Client: My target is bacteriohemerythrin from Halanaerobiaceae: MFEWKDSYSVGIEEIDKQHKNLLGIGEELVYVMENTTKGLDQYDEIKRLLKELYDYTVYHFTAEEKLMKKYDFIDLPSHQFQHKLFVKKIEEIDLDEFDNDQIDSTFKIMEFLSNWITNHILKIDPQYSKVLREKGVR

My starting nanobody, numbered sequentially along the chain, is: QVQLQESGGGLVQAGGSLRLSCAGSGRTYLIPAMAWFRQAPGKEREFVSSIEWLDGDAVYRDSVKGRFTIARDNAANAVYLQMNSLKPEDTAVYYCAAKDYKTGSYYWGQGTQVTVSS

Co-folded model of the target and the binder:
Amino acid sequence: MFEWKDSYSVGIEEIDKQHKNLLGIGEELVYVMENTTKGLDQYDEIKRLLKELYDYTVYHFTAEEKLMKKYDFIDLPSHQFQHKLFVKKIEEIDLDEFDNDQIDSTFKIMEFLSNWITNHILKIDPQYSKVLREKGVR
Amino acid sequence: QVQLQESGGGLVQAGGSLRLSCAGSGRTYLIPAMAWFRQAPGKEREFVSSIEWLDGDAVYRDSVKGRFTIARDNAANAVYLQMNSLKPEDTAVYYCAAKDYKTGSYYWGQGTQVTVSS
């Protein structure tokens, strides 16, 4: 889950950097969740990473939308809607009352998010990045 | 966290030029923008210029507009300040700064001295 591949590049350096970091947070979170039975403070670390995932997701989507708006990308509203749906899925995880009973449900949410973000990067983001690269954005 | 290292300062005659560089390392993906600030002896640190990593949008202090140009190199995690038509009032320690996307706190370099003689 959340593995970066060079084929995920959209040809815009700052966006590729942000995609790598977003996937890296997700990958670390899944790793910690798979090993929760082995250490102290696992729930505190999972909660910290879930908050980091949320905060960075919002930051990254804001950056993509800023670029799309600056260059008048025609399908910006459709992207914004998809971005909102993704953020809402992360919000289904109750960070304030997170406990062991939520681990399995959170893992299923993370599987969904991993598949969603991979498809979004491969199928959806190129719709804007191709247009922007034609306008000289790198 | 993020580490910043300035270079390119020195002594220059009025009307001359210098190019400052700032190399960033560490968690640079946390930084939406880079900036240059300066501080003359006995004065407050003041904003000079900034540039967005995402789109290269740049802002300048009025007194340097048209003389200074900020540029970025995303691949090198570096920003540059080209300073032309330098004046004695540009004499200061120049600091590279980066603003954390989440906290709004600044990371600061150590500074590089620019001295413009008449």
């Amino acid at each position: 889950m959340f593995e970066w591949k060079d084929s995920y590049s959209v040809g815009i350096e700052e966006i590729d950097k942000q995609h790598k970091n977003l996937l890296g947070i997700g990958e670390e979170l899944v790793y910690v969740m798979e090993n929760t039975t082995k250490g102290l403070d696992q729930y505190d670390e999972i909660k910290r990473l879930l908050k980091e995932l949320y905060d960075y997701t919002v930051y990254h989507f804001t950056a993509e939308e800023k670029l799309m708006k600056k260059y008048d990308f025609i399908d910006l509203p459709s992207h914004q809607f998809q971005h909102k749906l993704f953020v809402k899925k992360i919000e289904e995880i109750d960070l304030d009352e997170f406990d062991n009973d939520q681990i399995d449900s959170t893992f299923k949410i993370m599987e969904f998010l991993s598949n969603w973000i991979t498809n979004h990067i491969l199928k959806i983001d190129p719709q804007y990045s191709k247009v922007l690269r034609e306008k000289g954005v790198r | 966290q993020v580490q910043l290292q300035e270079s390119g300062g020195g002594l220059v005659q009025a009307g001359g030029s210098l190019r400052l560089s700032c190399a960033g390392s560490g968690r640079t993906y946390l930084i939406p923008a880079m900036a240059w600030f300066r501080q003359a002896p006995g004065k407050e640190r003041e904003f000079v210029s900034s540039i967005e990593w995402l789109d290269g949008d740049a802002v300048y202090r009025d007194s340097v507009k048209g003389r200074f140009t900020i540029a970025r190199d995303n691949a090198a995690n570096a920003v540059y300040l080209q300073m032309n038509s330098l004046k004695p009032e540009d004499t200061a320690v120049y600091y590279c700064a980066a603003k954390d996307y989440k906290t709004g706190s600044y990371y600061w370099g150590q500074g590089t001295q620019v001295t413009v003689s008449s």

How does it sit?

Consultant: It lies against the target's helices. CDR1 reaches the target's Lys17, Asn21, Glu52, Tyr56 and Tyr59. CDR2 covers a patch including Ile15, Ala63 and Leu67, while CDR3 meets Asp55 and both tyrosines. These structures and all binding outcomes are predictions, with no measurements behind them.

Client: The binder's Tyr29, in CDR1, rests against the target's Lys17 and Asn21 and makes a backbone hydrogen bond to Tyr56. Does Y29L leave affinity intact?

Consultant: No, predicted affinity drops sharply. Leu29 finds no lasting contact, and CDR2 loses some packing. A branched side chain may fit poorly here.

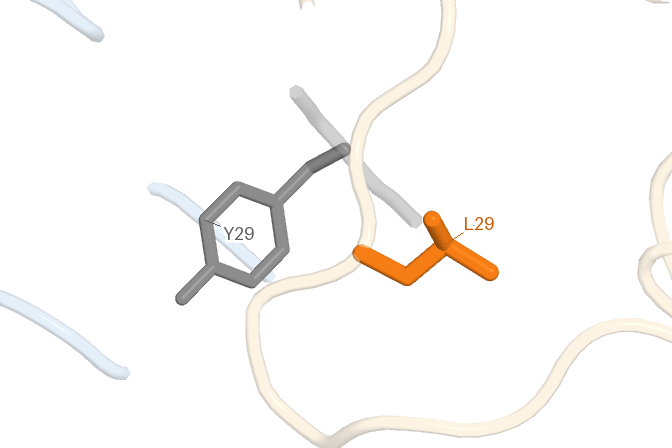
Y29L, overlaid on the new pose with no target residue near enough to draw; close-ups show old side chains gray, new ones orange and target residues blue. Here and below, any dashes link polar atoms that lie close in one sampled model; some don't hold up in repeat predictions, and the text doesn't count them.

Client: In CDR3, Tyr101 lies against the target's Asp55, Tyr56 and Tyr59. Up, down or flat after Y29F with Y101R?

Consultant: Far down, and no reliable complex is predicted. Two interface tyrosines change together, so neither swap can be blamed alone.

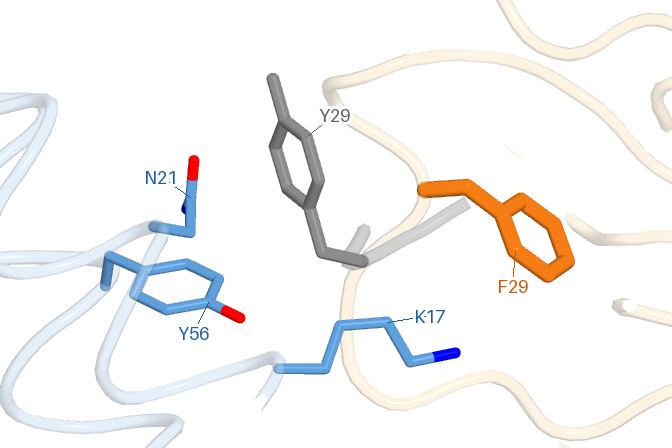
Y29F, overlaid on the earlier pose beside the target's Lys17, Asn21 and Tyr56.

Client: The binder's Glu52, in CDR2, forms a salt bridge with the target's Lys66. Does E52Y with Y29Q strengthen binding?

Consultant: No, predicted binding is much weaker, with no trustworthy placement. Losing both a charge pair and an aromatic ring may be too much.

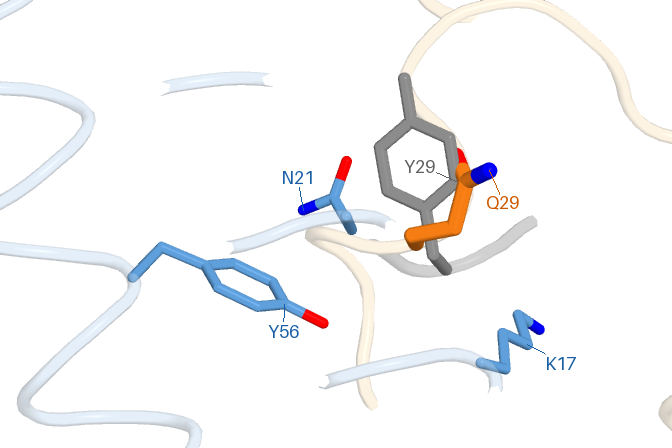
Y29Q with the target's Lys17, Asn21 and Tyr56.

Client: Arg27, in CDR1, pairs with the target's Glu52. Tell me whether binding rises after R27Y.

Consultant: No, it is predicted to fall. Tyr27 makes no stable contact, probably because a neutral ring cannot replace the salt bridge.

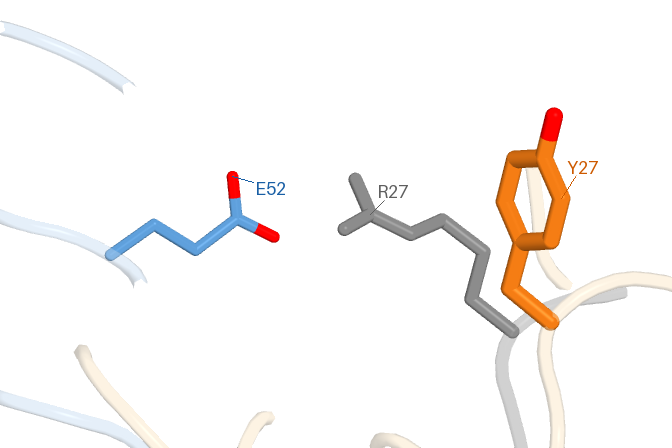
R27Y with the target's Glu52.

Client: I'm tempted to drop Y29F alone, which removes only Tyr29's hydroxyl. Would I miss a better binder?

Consultant: No, drop it; predicted binding declines. Phe29 only grazes the target's Lys17, and the bond to Tyr56 disappears. That bond uses the backbone, so the hydroxyl may help indirectly by positioning the loop.

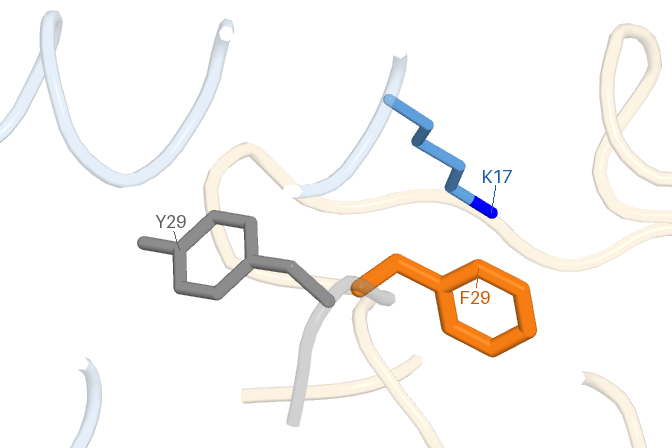
Y29F, overlaid on the new pose beside the target's Lys17.

Client: Leu54, in CDR2, touches the target's Glu14, Ile15, Ala63, Lys66 and Leu67. Does L54I with Y29G leave affinity intact?

Consultant: Predicted affinity actually increases, making this the best design so far. Gly29 keeps the backbone bond to the target's Tyr56, and the binder's Arg27 gains a hydrogen bond to Asn21. Ile54 keeps leucine's contacts except Lys66. Glycine may let the loop settle, but the credit belongs to the pair.

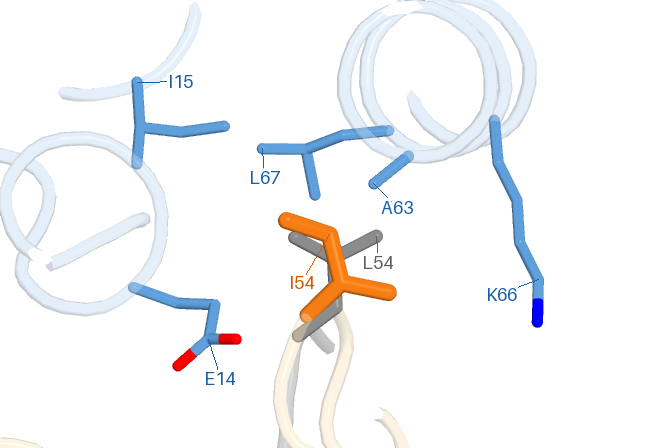
L54I with the target's Glu14, Ile15, Ala63, Lys66 and Leu67.

Client: On that design, CDR1's Pro32 leans on the target's Tyr59. Up, down or flat after P32G?

Consultant: Flat in the prediction, so proline stays. Gly32 hardly reaches Tyr59, but the binder's framework Asn74 gains hydrogen bonds to the target's Glu14 and Lys17, perhaps compensating.

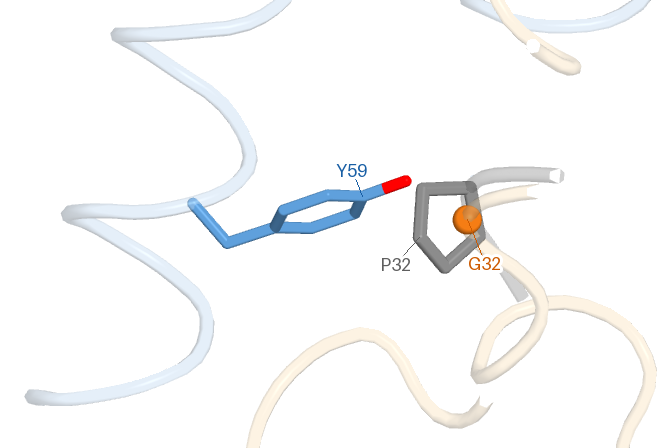
P32G with the target's Tyr59.

Client: The binder's Gly29 offers only its backbone bond to the target's Tyr56. Does G29R strengthen binding?

Consultant: No, modelled binding is far weaker. Arg29 pairs with the target's Glu52 and lies against Tyr56, but the backbone bond goes. The binder's Arg27 loses Asn21 and approaches the target's Arg48, a like charge. The new salt bridge seemingly comes at the price of a displaced loop.

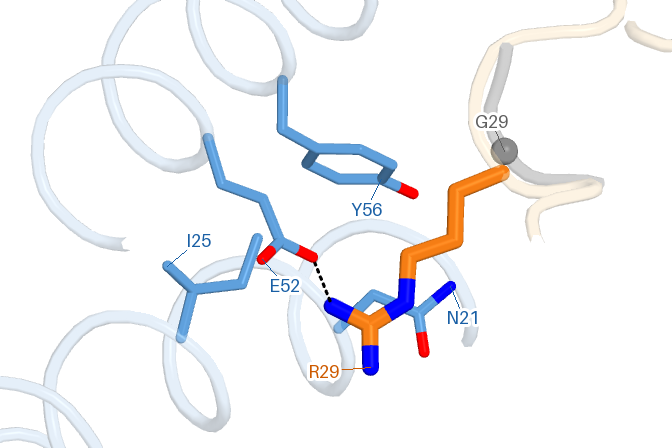
G29R, overlaid on the new pose beside the target's Asn21, Ile25, Glu52 and Tyr56.

Client: The binder's Asp55, in CDR2, pairs with the target's Lys66, and touches and backbone-bonds to Lys70. Does binding rise after D55W with G29W?

Consultant: No, it falls steeply in the prediction, leaving no dependable arrangement. Either bulky ring could crowd the interface, and a charge suited to those lysines is gone.

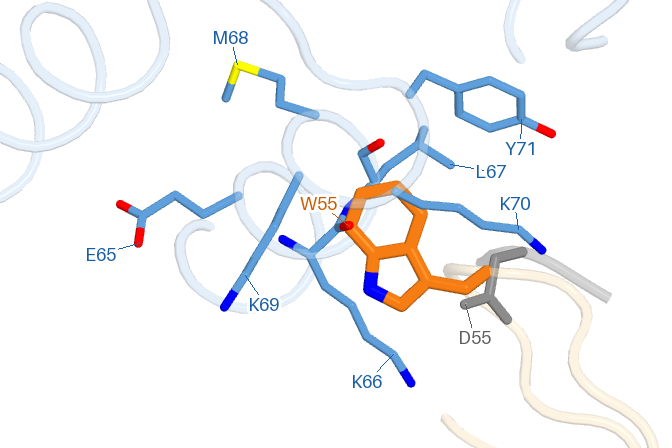
D55W, overlaid on the earlier pose near the target's Lys66, Leu67 and Lys70.

Client: In CDR2, Trp53 touches the target's Glu14, beside Ile54 on the hydrophobic patch. Would skipping W53L with I54F cost me a better binder?

Consultant: No, predicted binding declines. Leu53 still meets Glu14, while Phe54 gains the target's Gln18 but loses Leu67. The binder's Glu52 also loses its salt bridge to Lys66. The larger ring may shift CDR2, though this mutant cannot separate the swaps.

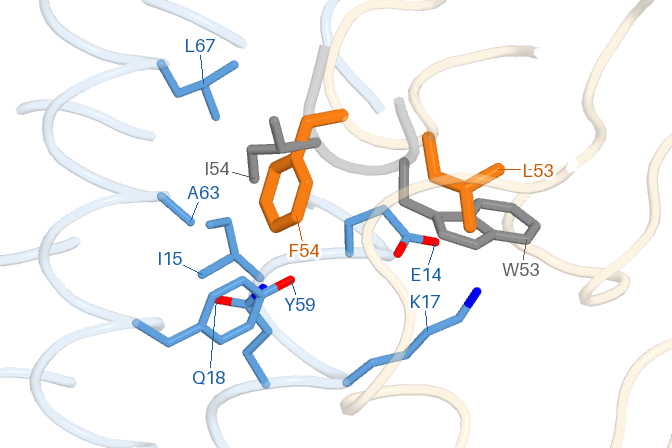
I54F and W53L near the target's Glu14, Ile15, Gln18, Ala63 and Leu67.

Client: Back to the binder's Pro32, against the target's Tyr59. Does P32A leave affinity intact?

Consultant: Yes, and predicted affinity increases, so this becomes the best design so far. Ala32 holds Tyr59, the binder's Trp53 and Asn74 gain hydrogen bonds to the target's Glu14, and Asn74 also bonds to Lys17. Alanine plausibly frees the backbone while keeping the packing glycine gives up.

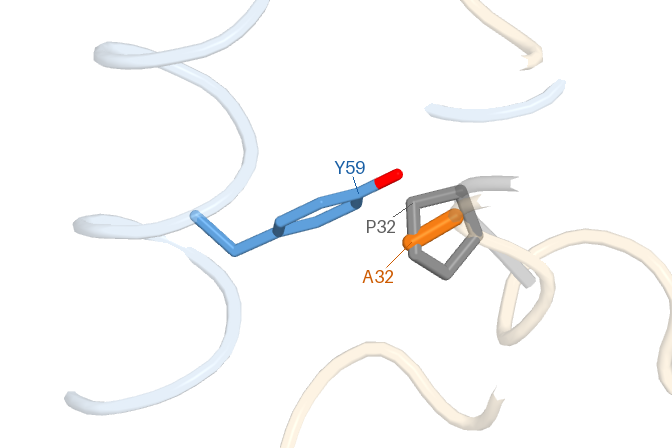
P32A with the target's Tyr59.

Client: CDR1's Leu30 just brushes the target's Asn21, and Ile54 still covers its patch. Up, down or flat after L30K with I54V?

Consultant: Down, by prediction. Lys30 still only brushes Asn21, Val54 loses the target's Ile15, and two of the recently gained hydrogen bonds go. Valine may be too short, although lysine could contribute.

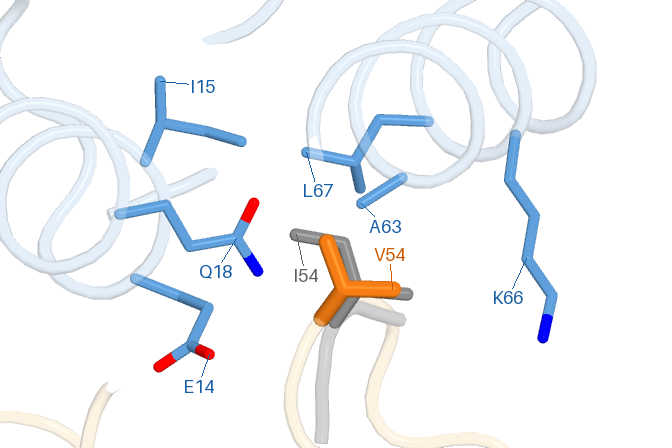
I54V near the target's Glu14, Ile15, Ala63 and Leu67.

Client: Does G29M, at the glycine bonded to the target's Tyr56, strengthen binding?

Consultant: No, computed binding weakens. Met29 keeps that bond and touches the target's Asn21, but the binder's Arg27 loses Asn21 and Tyr101 loses the target's Asp55. The side chain seems to gain contact at its neighbours' expense.

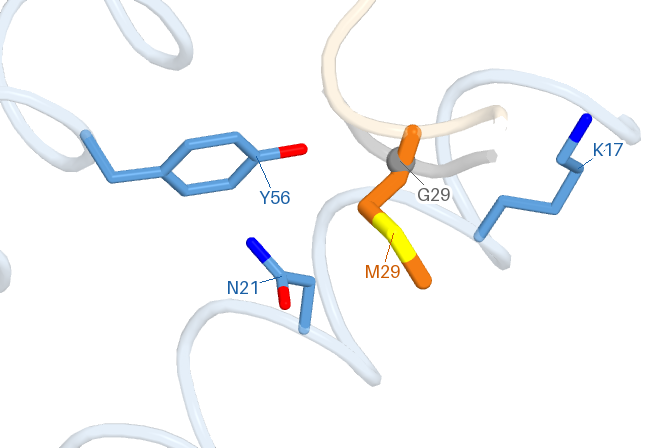
G29M with the target's Lys17, Asn21 and Tyr56.

Client: The binder's Trp53 now both touches and hydrogen-bonds to the target's Glu14. Does binding rise after W53L alone?

Consultant: Yes, it rises in the prediction, and this is now the best design so far. Leu53 keeps the packing, but the hydrogen bond goes, as do both of the binder's Asn74 bonds, so the contacts don't explain the gain. It does point to Phe54 as the earlier pair's problem, although that mutant still had Pro32.

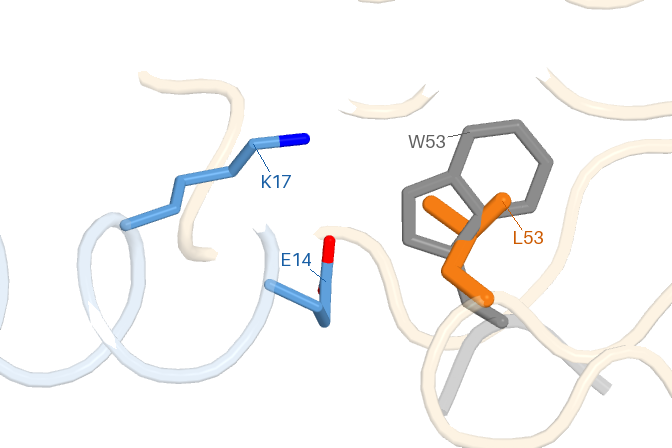
W53L with the target's Glu14 and Lys17.

Client: The binder's Tyr101 still spans the target's Asp55, Tyr56 and Tyr59. If I leave out Y101D, do I miss a better binder?

Consultant: No, predicted binding collapses, and the nanobody has no convincing placement. Aspartate removes the aromatic surface and likely repels the target's Glu52 and Asp55. The earlier mutant with arginine here also fared badly, so the ring probably matters beyond charge.

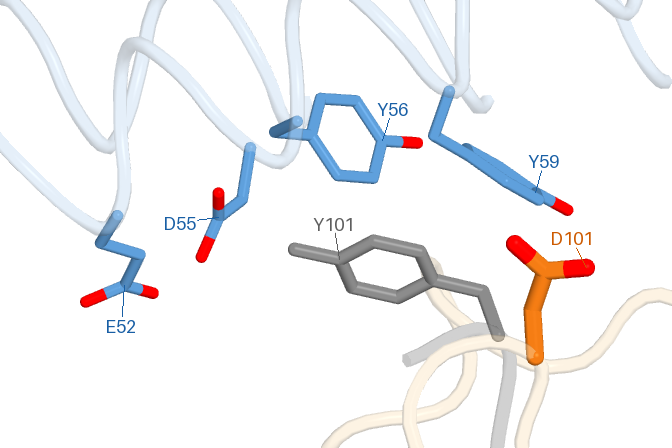
Y101D with the target's Glu52, Asp55, Tyr56 and Tyr59.

Client: Does G29L, replacing the glycine bonded to the target's Tyr56, leave affinity intact?

Consultant: No, predicted affinity drops sharply. Leu29 holds no lasting contact, and the binder's Arg27 loses both the target's Asn21 and Glu52. As in the starting design, leucine seems to unseat the loop.

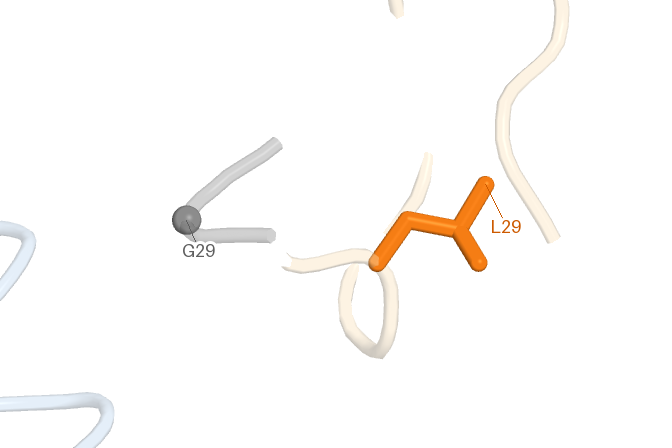
G29L, overlaid on the new pose with no target residue near enough to draw.

Client: Which design comes out best overall?

Consultant: The one carrying Y29G, P32A, W53L and L54I, with a confident modelled interface and far better predicted binding than the start: QVQLQESGGGLVQAGGSLRLSCAGSGRTGLIAAMAWFRQAPGKEREFVSSIELIDGDAVYRDSVKGRFTIARDNAANAVYLQMNSLKPEDTAVYYCAAKDYKTGSYYWGQGTQVTVSS

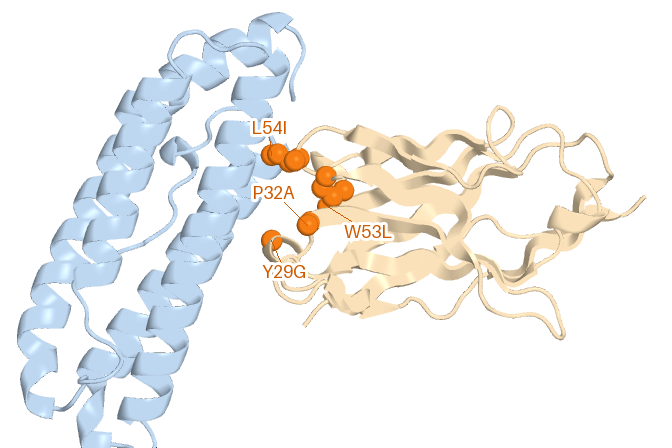
The final complex, with the target pale blue, the binder pale orange and changed side chains as orange spheres.

Client: So what does this target want?

Consultant: In CDR1, the predictions favor arginine at 27 for the target's Glu52 and Asn21, glycine at 29 bonding to Tyr56, and alanine at 32 against Tyr59. In CDR2, they favor leucine at 53 beside the target's Glu14 and a medium aliphatic side chain such as isoleucine at 54, covering Ile15, Ala63 and Leu67. The binder's Asp55 and Asp57 suit the target's Lys66 and Lys70, though neither is tested alone. In CDR3, the aromatic Tyr101 belongs against the target's tyrosines, with Lys102 pairing with its Asp55.

They disfavor replacing Gly29 with larger residues, removing the charge at 27 or putting one at 101. Less certainly, they disfavor phenylalanine or valine at 54.